Student: How can a small helical protein grip a site where charged side chains sit among exposed hydrophobic ones? The target is dihydroneopterin aldolase from a Pseudobdellovibrionaceae bacterium: MHQSKMKIKNYEVWVSLGCTKEEQSLSQPVLFNIDILFTSKVLAEDTDQLQDSLDYVALTDIIKAAAEKKSYHMVEHLGSSVAEALKNKINVQYSGSTLVVRTHKLRAPVKNLHNGVEWSCKLTL

The starting minibinder is: MSSEQERRVRGILREVLVYAVKEGKISLEEAKEKNDASRELSAEELRERVRKNAPSSEFVEEAEEILAE

This is the structural model for those sequences.
């Protein structure tokens, strides 16, 4: 079975994220990593045409819009909100795909925790 | 120096600014302005801002370790 995957790597968005007013007021960068595993060959693999693929520019715009839409307390909710927004776009032509959204909060106030915390959502669409 | 290293040091500076607000050393508005400005700072500028504003040497040491990677 032919399977193809699109990966969006380390898409940075500055977000209002945290449980206190101070933390939410000082925006922070979050890195999004997206995996989309398609159920079958993507037509653009044969046609070399943009309309025959999932437009990753559109996907990054959706991520940015969802992440900037509101102030978030929890990285879980931020990641879930982004995943839901992406679901709607992917399901237009690629229903049944597997979507993984990883949301990387780069810093946590824990001694010796050097690369923050990451929340991962996996959805079968 | 990688963009990942800059992101990590910028995160240290943000935490330093949060502490400064909570301790009443700067206003929330001032901290927000400095935090937003940090998006345009070089690694050297980030290092200097952490050095000048950190509440303890541990923040400075962490930033130096990251930049030496």
């Amino acid at each position: 079975m032919h399977q193809s995957k699109m990966k969006i790597k380390n898409y940075e968005v500055w977000v209002s994220l945290g449980c206190t007013k101070e933390e939410q007021s000082l925006s922070q960068p979050v890195l999004f990593n997206i995996d989309i595993l398609f159920t079958s060959k993507v037509l653009a693999e044969d046609t070399d045409q943009l309309q025959d693929s999932l437009d990753y520019v559109a996907l990054t715009d959706i991520i940015k819009a969802a992440a900037e839409k509101k102030s978030y307390h929890m990285v879980e909710h931020l990641g879930s909100s982004v995943a839901e927004a992406l679901k709607n776009k992917i399901n237009v032509q690629y229903s049944g795909s597997t979507l993984v959204v990883r949301t990387h909060k780069l810093r946590a106030p824990v001694k010796n925790l050097h690369n923050g915390v990451e929340w991962s959502c996996k959805l079968t669409l | 120096m990688s963009s990942e290293q800059e992101r990590r040091v910028r995160g240290i500076l943000r935490e330093v600014l949060v502490y400064a607000v909570k301790e009443g050393k700067i206003s929330l508005e001032e901290a927000k302005e400095k935090n937003d400005a940090s998006r345009e700072l070089s690694a050297e500028e980030l290092r200097e801002r952490v050095r000048k504003n950190a509440p303890s040497s541990e923040f400075v040491e962490e930033a130096e370790e990251i930049l030496a990677e």

Tutor: It has to cover greasy surface while accommodating the charges nearby. All structures and binding outcomes here are computational estimates, not measurements.

Student: The first mutant is V18I/K22R, in helix 1. Binder Val18 grazes the target's Glu22 and Leu26, and binder Lys22 rests against that glutamate.

Tutor: The modelled interaction gets much stronger, and both mutations stay. Ile18 packs against the target's Glu22 and Glu23, while Arg22 forms a salt bridge with Glu22 and a hydrogen bond to Thr20. Extra bulk and charge pairing may both help.

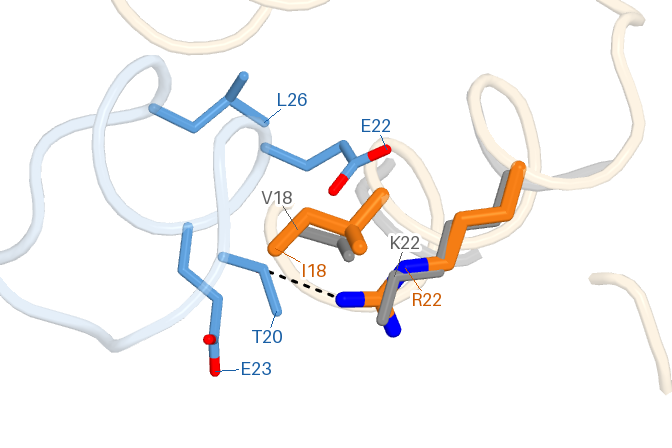
V18I/K22R near target Thr20, Glu22, Glu23 and Leu26, with old side chains gray, new ones orange and target residues blue. Dashes in these pictures mark polar contacts in a single prediction; the discussion ignores those that don't recur across predictions.

Student: What about G11L? This helix 1 glycine hardly reaches the target's Arg107.

Tutor: It is computed to be favorable and is kept. Leu11 lies against the target's Pro29, Leu106 and Arg107, probably covering hydrophobic surface that glycine leaves bare.

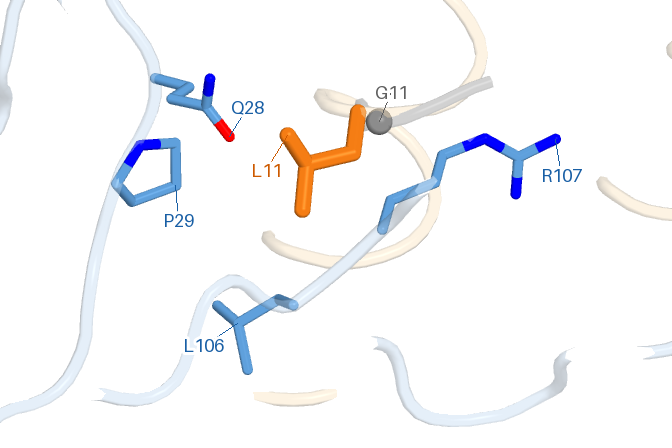
G11L beside target Pro29, Leu106 and Arg107.

Student: Next is E4D/E6L/E15Q/A31G. Binder Glu4 and Glu6 have no steady contacts, Glu15 pairs with target Arg107, and Ala31 touches target Leu26.

Tutor: The modelled interaction gets stronger, so all four carry forward. Yet Gln15 and Gly31 only brush their partners, and Asp4 and Leu6 make no lasting contact. Binder Ile18 gains target Leu26, but the contacts don't really explain the improvement.

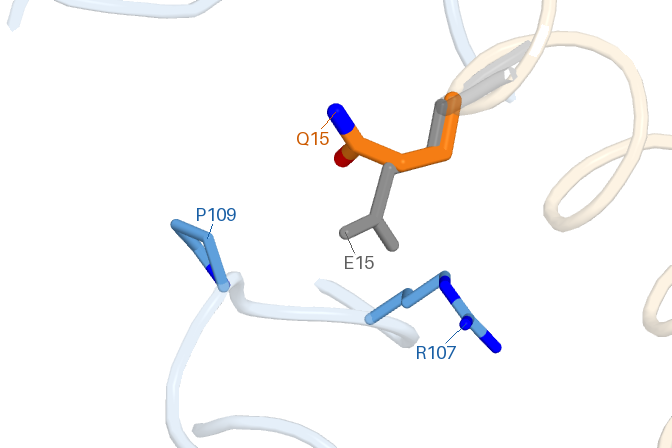
E15Q near target Arg107 and Pro109.

Student: And G31S/N35K/R39P/E62M? In helix 2, Gly31 and Asn35 meet target Leu26, Asn35 hydrogen-bonds to target Ser27's backbone, and Arg39 covers target Trp14. Binder Glu62 pairs with target Arg107.

Tutor: This is computed to be highly unfavorable, with no reliable binding pose. Proline may disrupt the helix, though several polar contacts are also at stake.

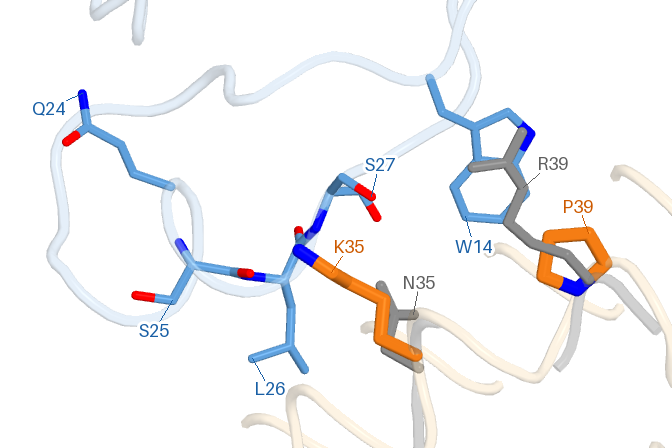
N35K/R39P overlaid on the earlier pose, near target Trp14, Leu26 and Ser27.

Student: R7Y/L11F/R22Q/N35A changes binder Leu11, Arg22 and Asn35, whose partners we know, plus Arg7, which pairs with target Glu12 and contacts Pro29, Leu31 and Leu106.

Tutor: The modelled interaction is far weaker, and the binder's placement is uncertain. Neutral side chains cannot reproduce the arginines' salt bridges, and the rings may crowd the site.

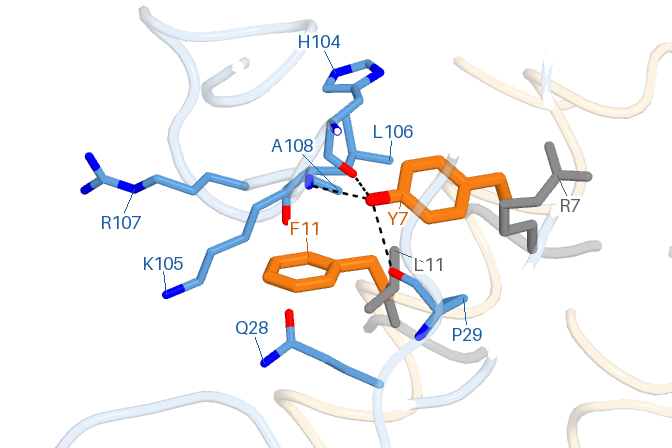
R7Y/L11F near target Pro29, Leu106 and Arg107.

Student: How does R14G/E62M fare? Binder Arg14 hydrogen-bonds to the backbone of target Glu23, Leu26 and Ser27 and packs against Leu26 and Gln28. Glu62 has its salt bridge.

Tutor: The pair is computed to be strongly unfavorable. Gly14 scarcely meets the target, and Met62 has no steady partner. Losing arginine's hydrogen-bond donors probably matters, but its share isn't isolated.

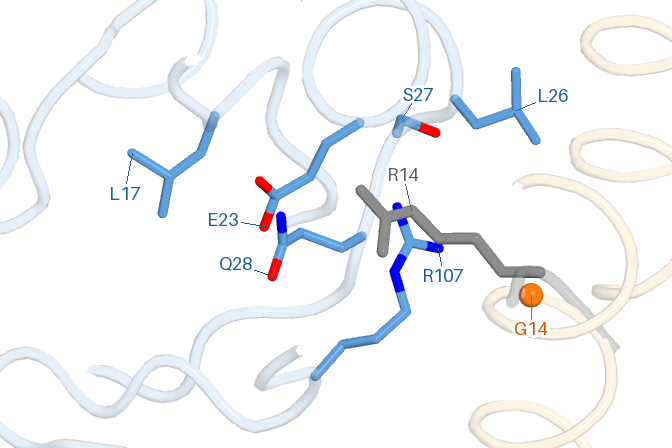
R14G beside target Glu23, Leu26, Ser27 and Gln28.

Student: R14L/L28K/G31D/S38L also replaces that backbone-binding arginine. Binder Leu28 packs against target Lys21, Glu22 and Ser25, while Gly31 and Ser38 skim target Leu26 and Trp14, respectively.

Tutor: The modelled interaction weakens sharply, and no convincing pose emerges. Leucine's side chain cannot donate hydrogen bonds, and Lys28 might repel the target's Lys21.

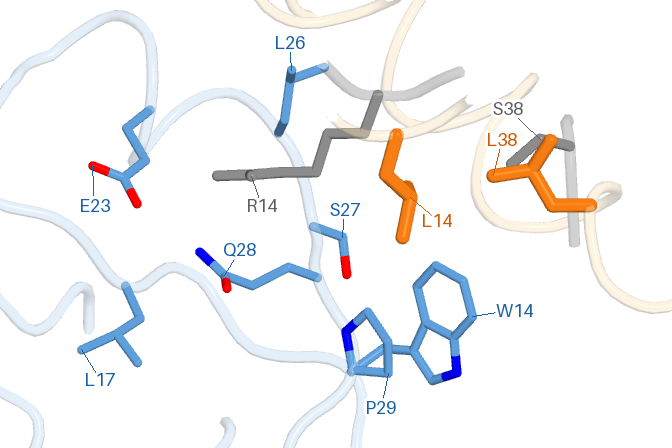
R14L/S38L near target Trp14, Leu26 and Ser27.

Student: What of R10N/R39D? Both binder arginines lie against the target's Trp14.

Tutor: That is computed to be very unfavorable. Asn10 and Asp39 barely reach the ring, which suggests it needs long side chains, perhaps positively charged ones, to cover it.

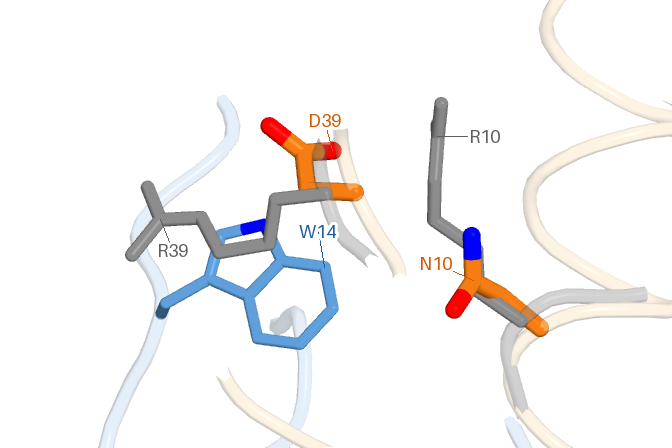
R10N/R39D around target Trp14.

Student: Then I18P, where binder Ile18 sits against target Glu22, Glu23 and Leu26?

Tutor: The modelled interaction gets much weaker, with no trustworthy pose. Proline lacks the backbone hydrogen a helix needs, so it probably distorts helix 1.

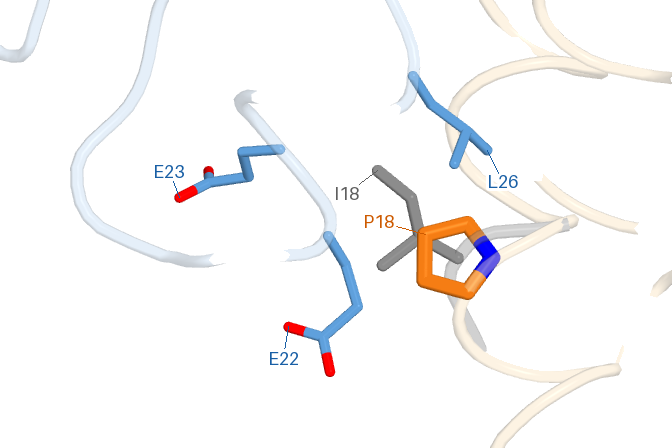
I18P overlaid on the earlier pose, near target Glu22, Glu23 and Leu26.

Student: R14A/R22H swaps the binder arginines that hold the target's backbone and its Thr20 and Glu22.

Tutor: The combination is computed to be deeply unfavorable, and the pose is in doubt. Alanine offers no side-chain donors, and histidine is shorter than arginine and mostly neutral, so both attachments plausibly suffer.

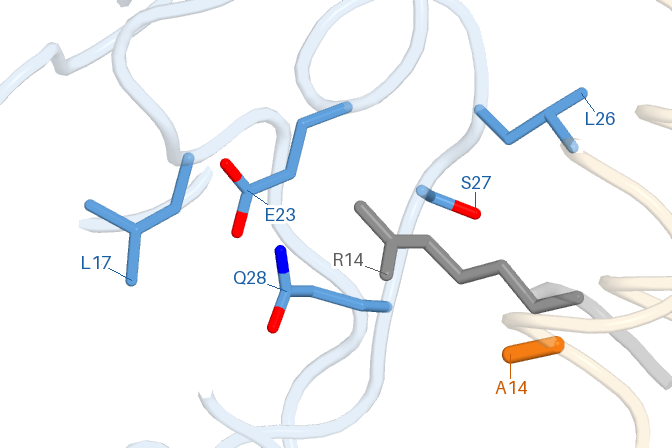
R14A near target Glu23, Leu26 and Ser27.

Student: Consider L11N/I12T/G31P/N35G. Binder Leu11 covers target Pro29 and Leu106, Ile12 brushes target Arg107, and Gly31 and Asn35 face target Leu26.

Tutor: Here the modelled interaction is much weaker, without a dependable pose. Asparagine seems ill suited to that hydrophobic patch, while proline and glycine could loosen helix 2.

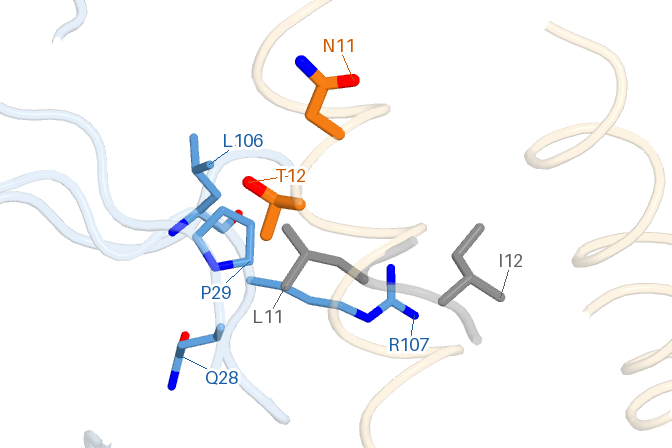
I12T/L11N overlaid on the earlier pose, near target Pro29, Leu106 and Arg107.

Student: And R7L/R22N? These binder arginines pair with target Glu12 and Glu22, respectively.

Tutor: The modelled interaction gets weaker. Leu7 still packs against target Glu12, Pro29 and Leu106, but Asn22 hardly touches Glu22. Both salt bridges are gone, and packing apparently doesn't compensate.

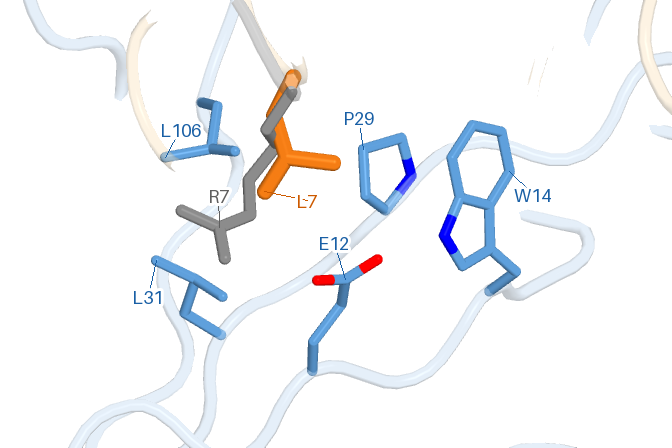
R7L beside target Glu12, Pro29, Leu31 and Leu106.

Student: F59Y alters a helix 4 phenylalanine that just grazes target Arg107.

Tutor: It is computed to be roughly neutral and isn't kept. Tyr59 has the same marginal contact, so its hydroxyl seems to add little.

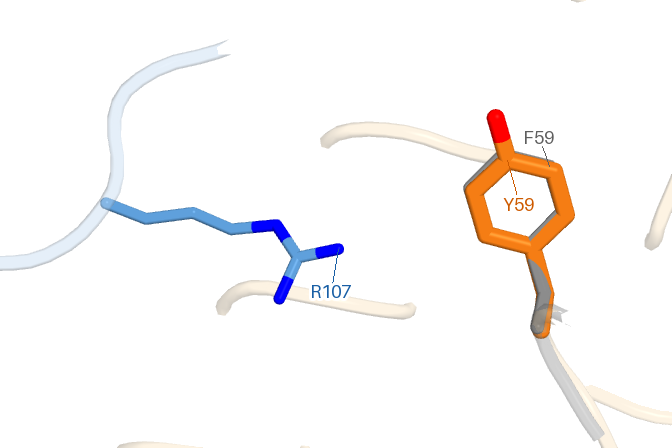
F59Y near target Arg107.

Student: What about I18L, at the binder isoleucine touching target Glu22, Glu23 and Leu26?

Tutor: The modelled interaction is essentially unchanged, so isoleucine stays. Leu18 reaches the same partners, presumably because it has similar bulk. Binder Arg22 loses its hydrogen bond to target Thr20, suggesting that bond is dispensable.

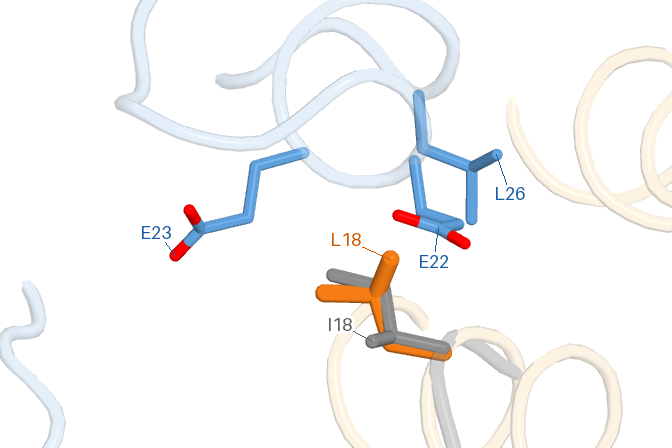
I18L beside target Glu22, Glu23 and Leu26.

Student: Next comes R7G/L11Y/Q15M/R39Y. Binder Arg7 and Leu11 share target Pro29 and Leu106, Gln15 skims target Arg107, and Arg39 covers target Trp14.

Tutor: This mutant is computed to be markedly unfavorable, and its placement is unresolved. Gly7 can supply neither packing nor a salt bridge to target Glu12, though any of the four may contribute.

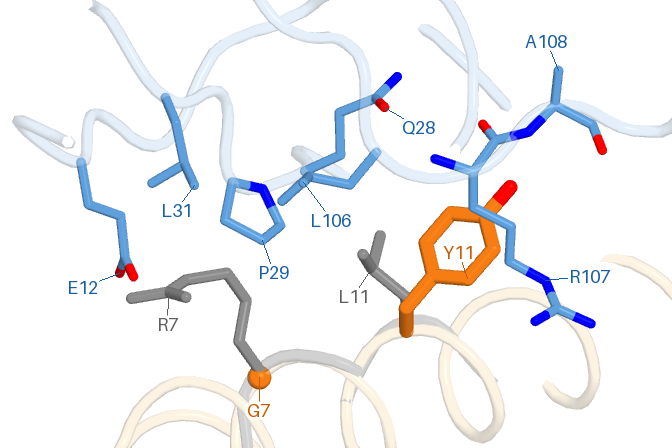
L11Y/R7G overlaid on the earlier pose, near target Glu12, Pro29 and Leu106.

Student: And Q15R/E62H? Binder Gln15 lightly touches target Arg107, and Glu62 pairs with it.

Tutor: The modelled interaction weakens. Arg15 puts a positive charge beside that arginine, while His62 only brushes it. Repulsion and the lost salt bridge are both likely costs.

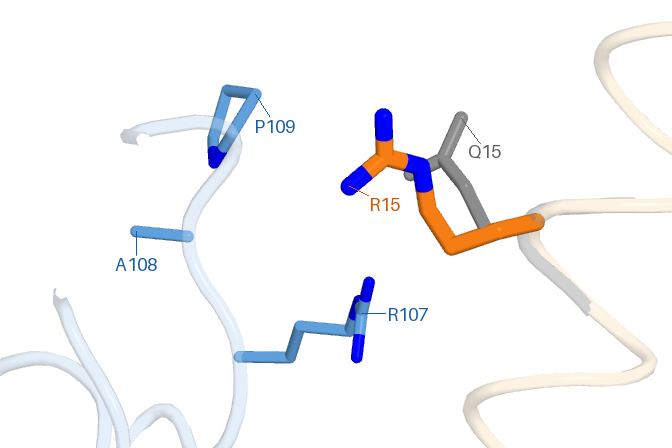
Q15R near target Arg107, Ala108 and Pro109.

Student: How about L11Y/I18L/R22K/K52E? Binder Leu11 and Ile18 pack at target Pro29 and Glu22, respectively, Arg22 pairs with that glutamate, and Lys52 has no steady partner.

Tutor: The set is computed to be strongly unfavorable, although Tyr11 keeps leucine's contacts and hydrogen-bonds to target Gln28. Leu18 loses target Glu23, and neither Lys22 nor Glu52 holds a contact. Since I18L alone is tolerated, the lost salt bridge or tyrosine's bulk seems a likelier cause.

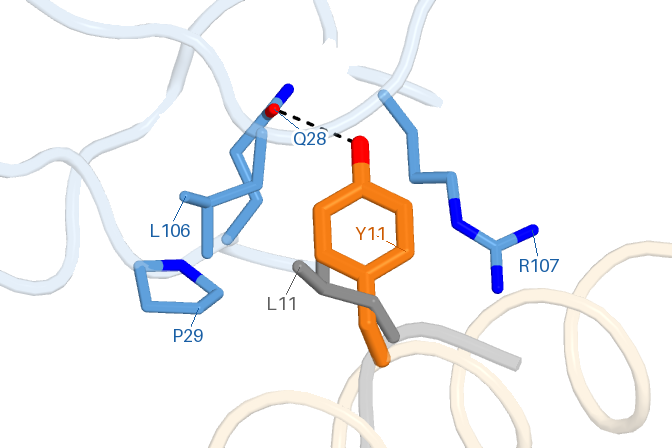
L11Y beside target Gln28, Pro29, Leu106 and Arg107.

Student: So which design comes out ahead overall?

Tutor: The best design so far remains the one carrying E4D/E6L/G11L/E15Q/V18I/K22R/A31G. Its modelled interaction is much stronger than the starting design's, with a confidently predicted interface: MSSDQLRRVRLILRQVLIYAVREGKISLEEGKEKNDASRELSAEELRERVRKNAPSSEFVEEAEEILAE

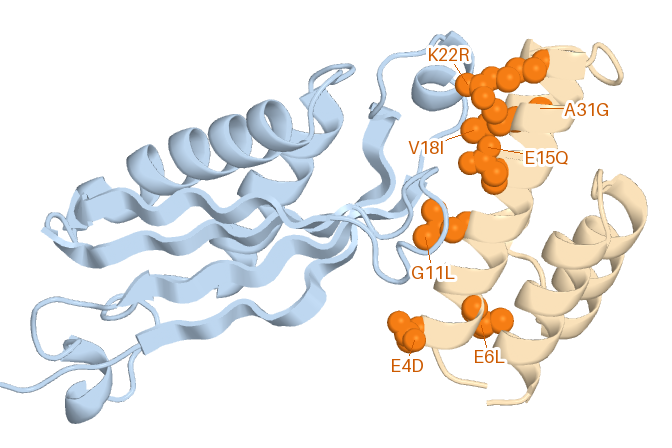
The final complex, with the target pale blue, the binder pale orange and side chains that differ from the start as orange spheres.

Student: What does this target want from a binder?

Tutor: The predictions favor an interface carried mainly by helix 1. Its aliphatic residues are leucine at 11, over target Pro29 and Leu106, and isoleucine or leucine at 18. Its arginines pair with target Glu12 and Glu22 from positions 7 and 22, bond to the target's backbone from 14, and cover target Trp14 from 10, helped by Arg39 of helix 2. Binder Leu28 adds packing, Asn35 a backbone hydrogen bond, and Glu62 a salt bridge to target Arg107.

The predictions disfavor proline in the contacting helices, shortening those arginines, and positive charge beside target Arg107. Most of these preferences come from combined mutations, so each position's individual importance remains an inference.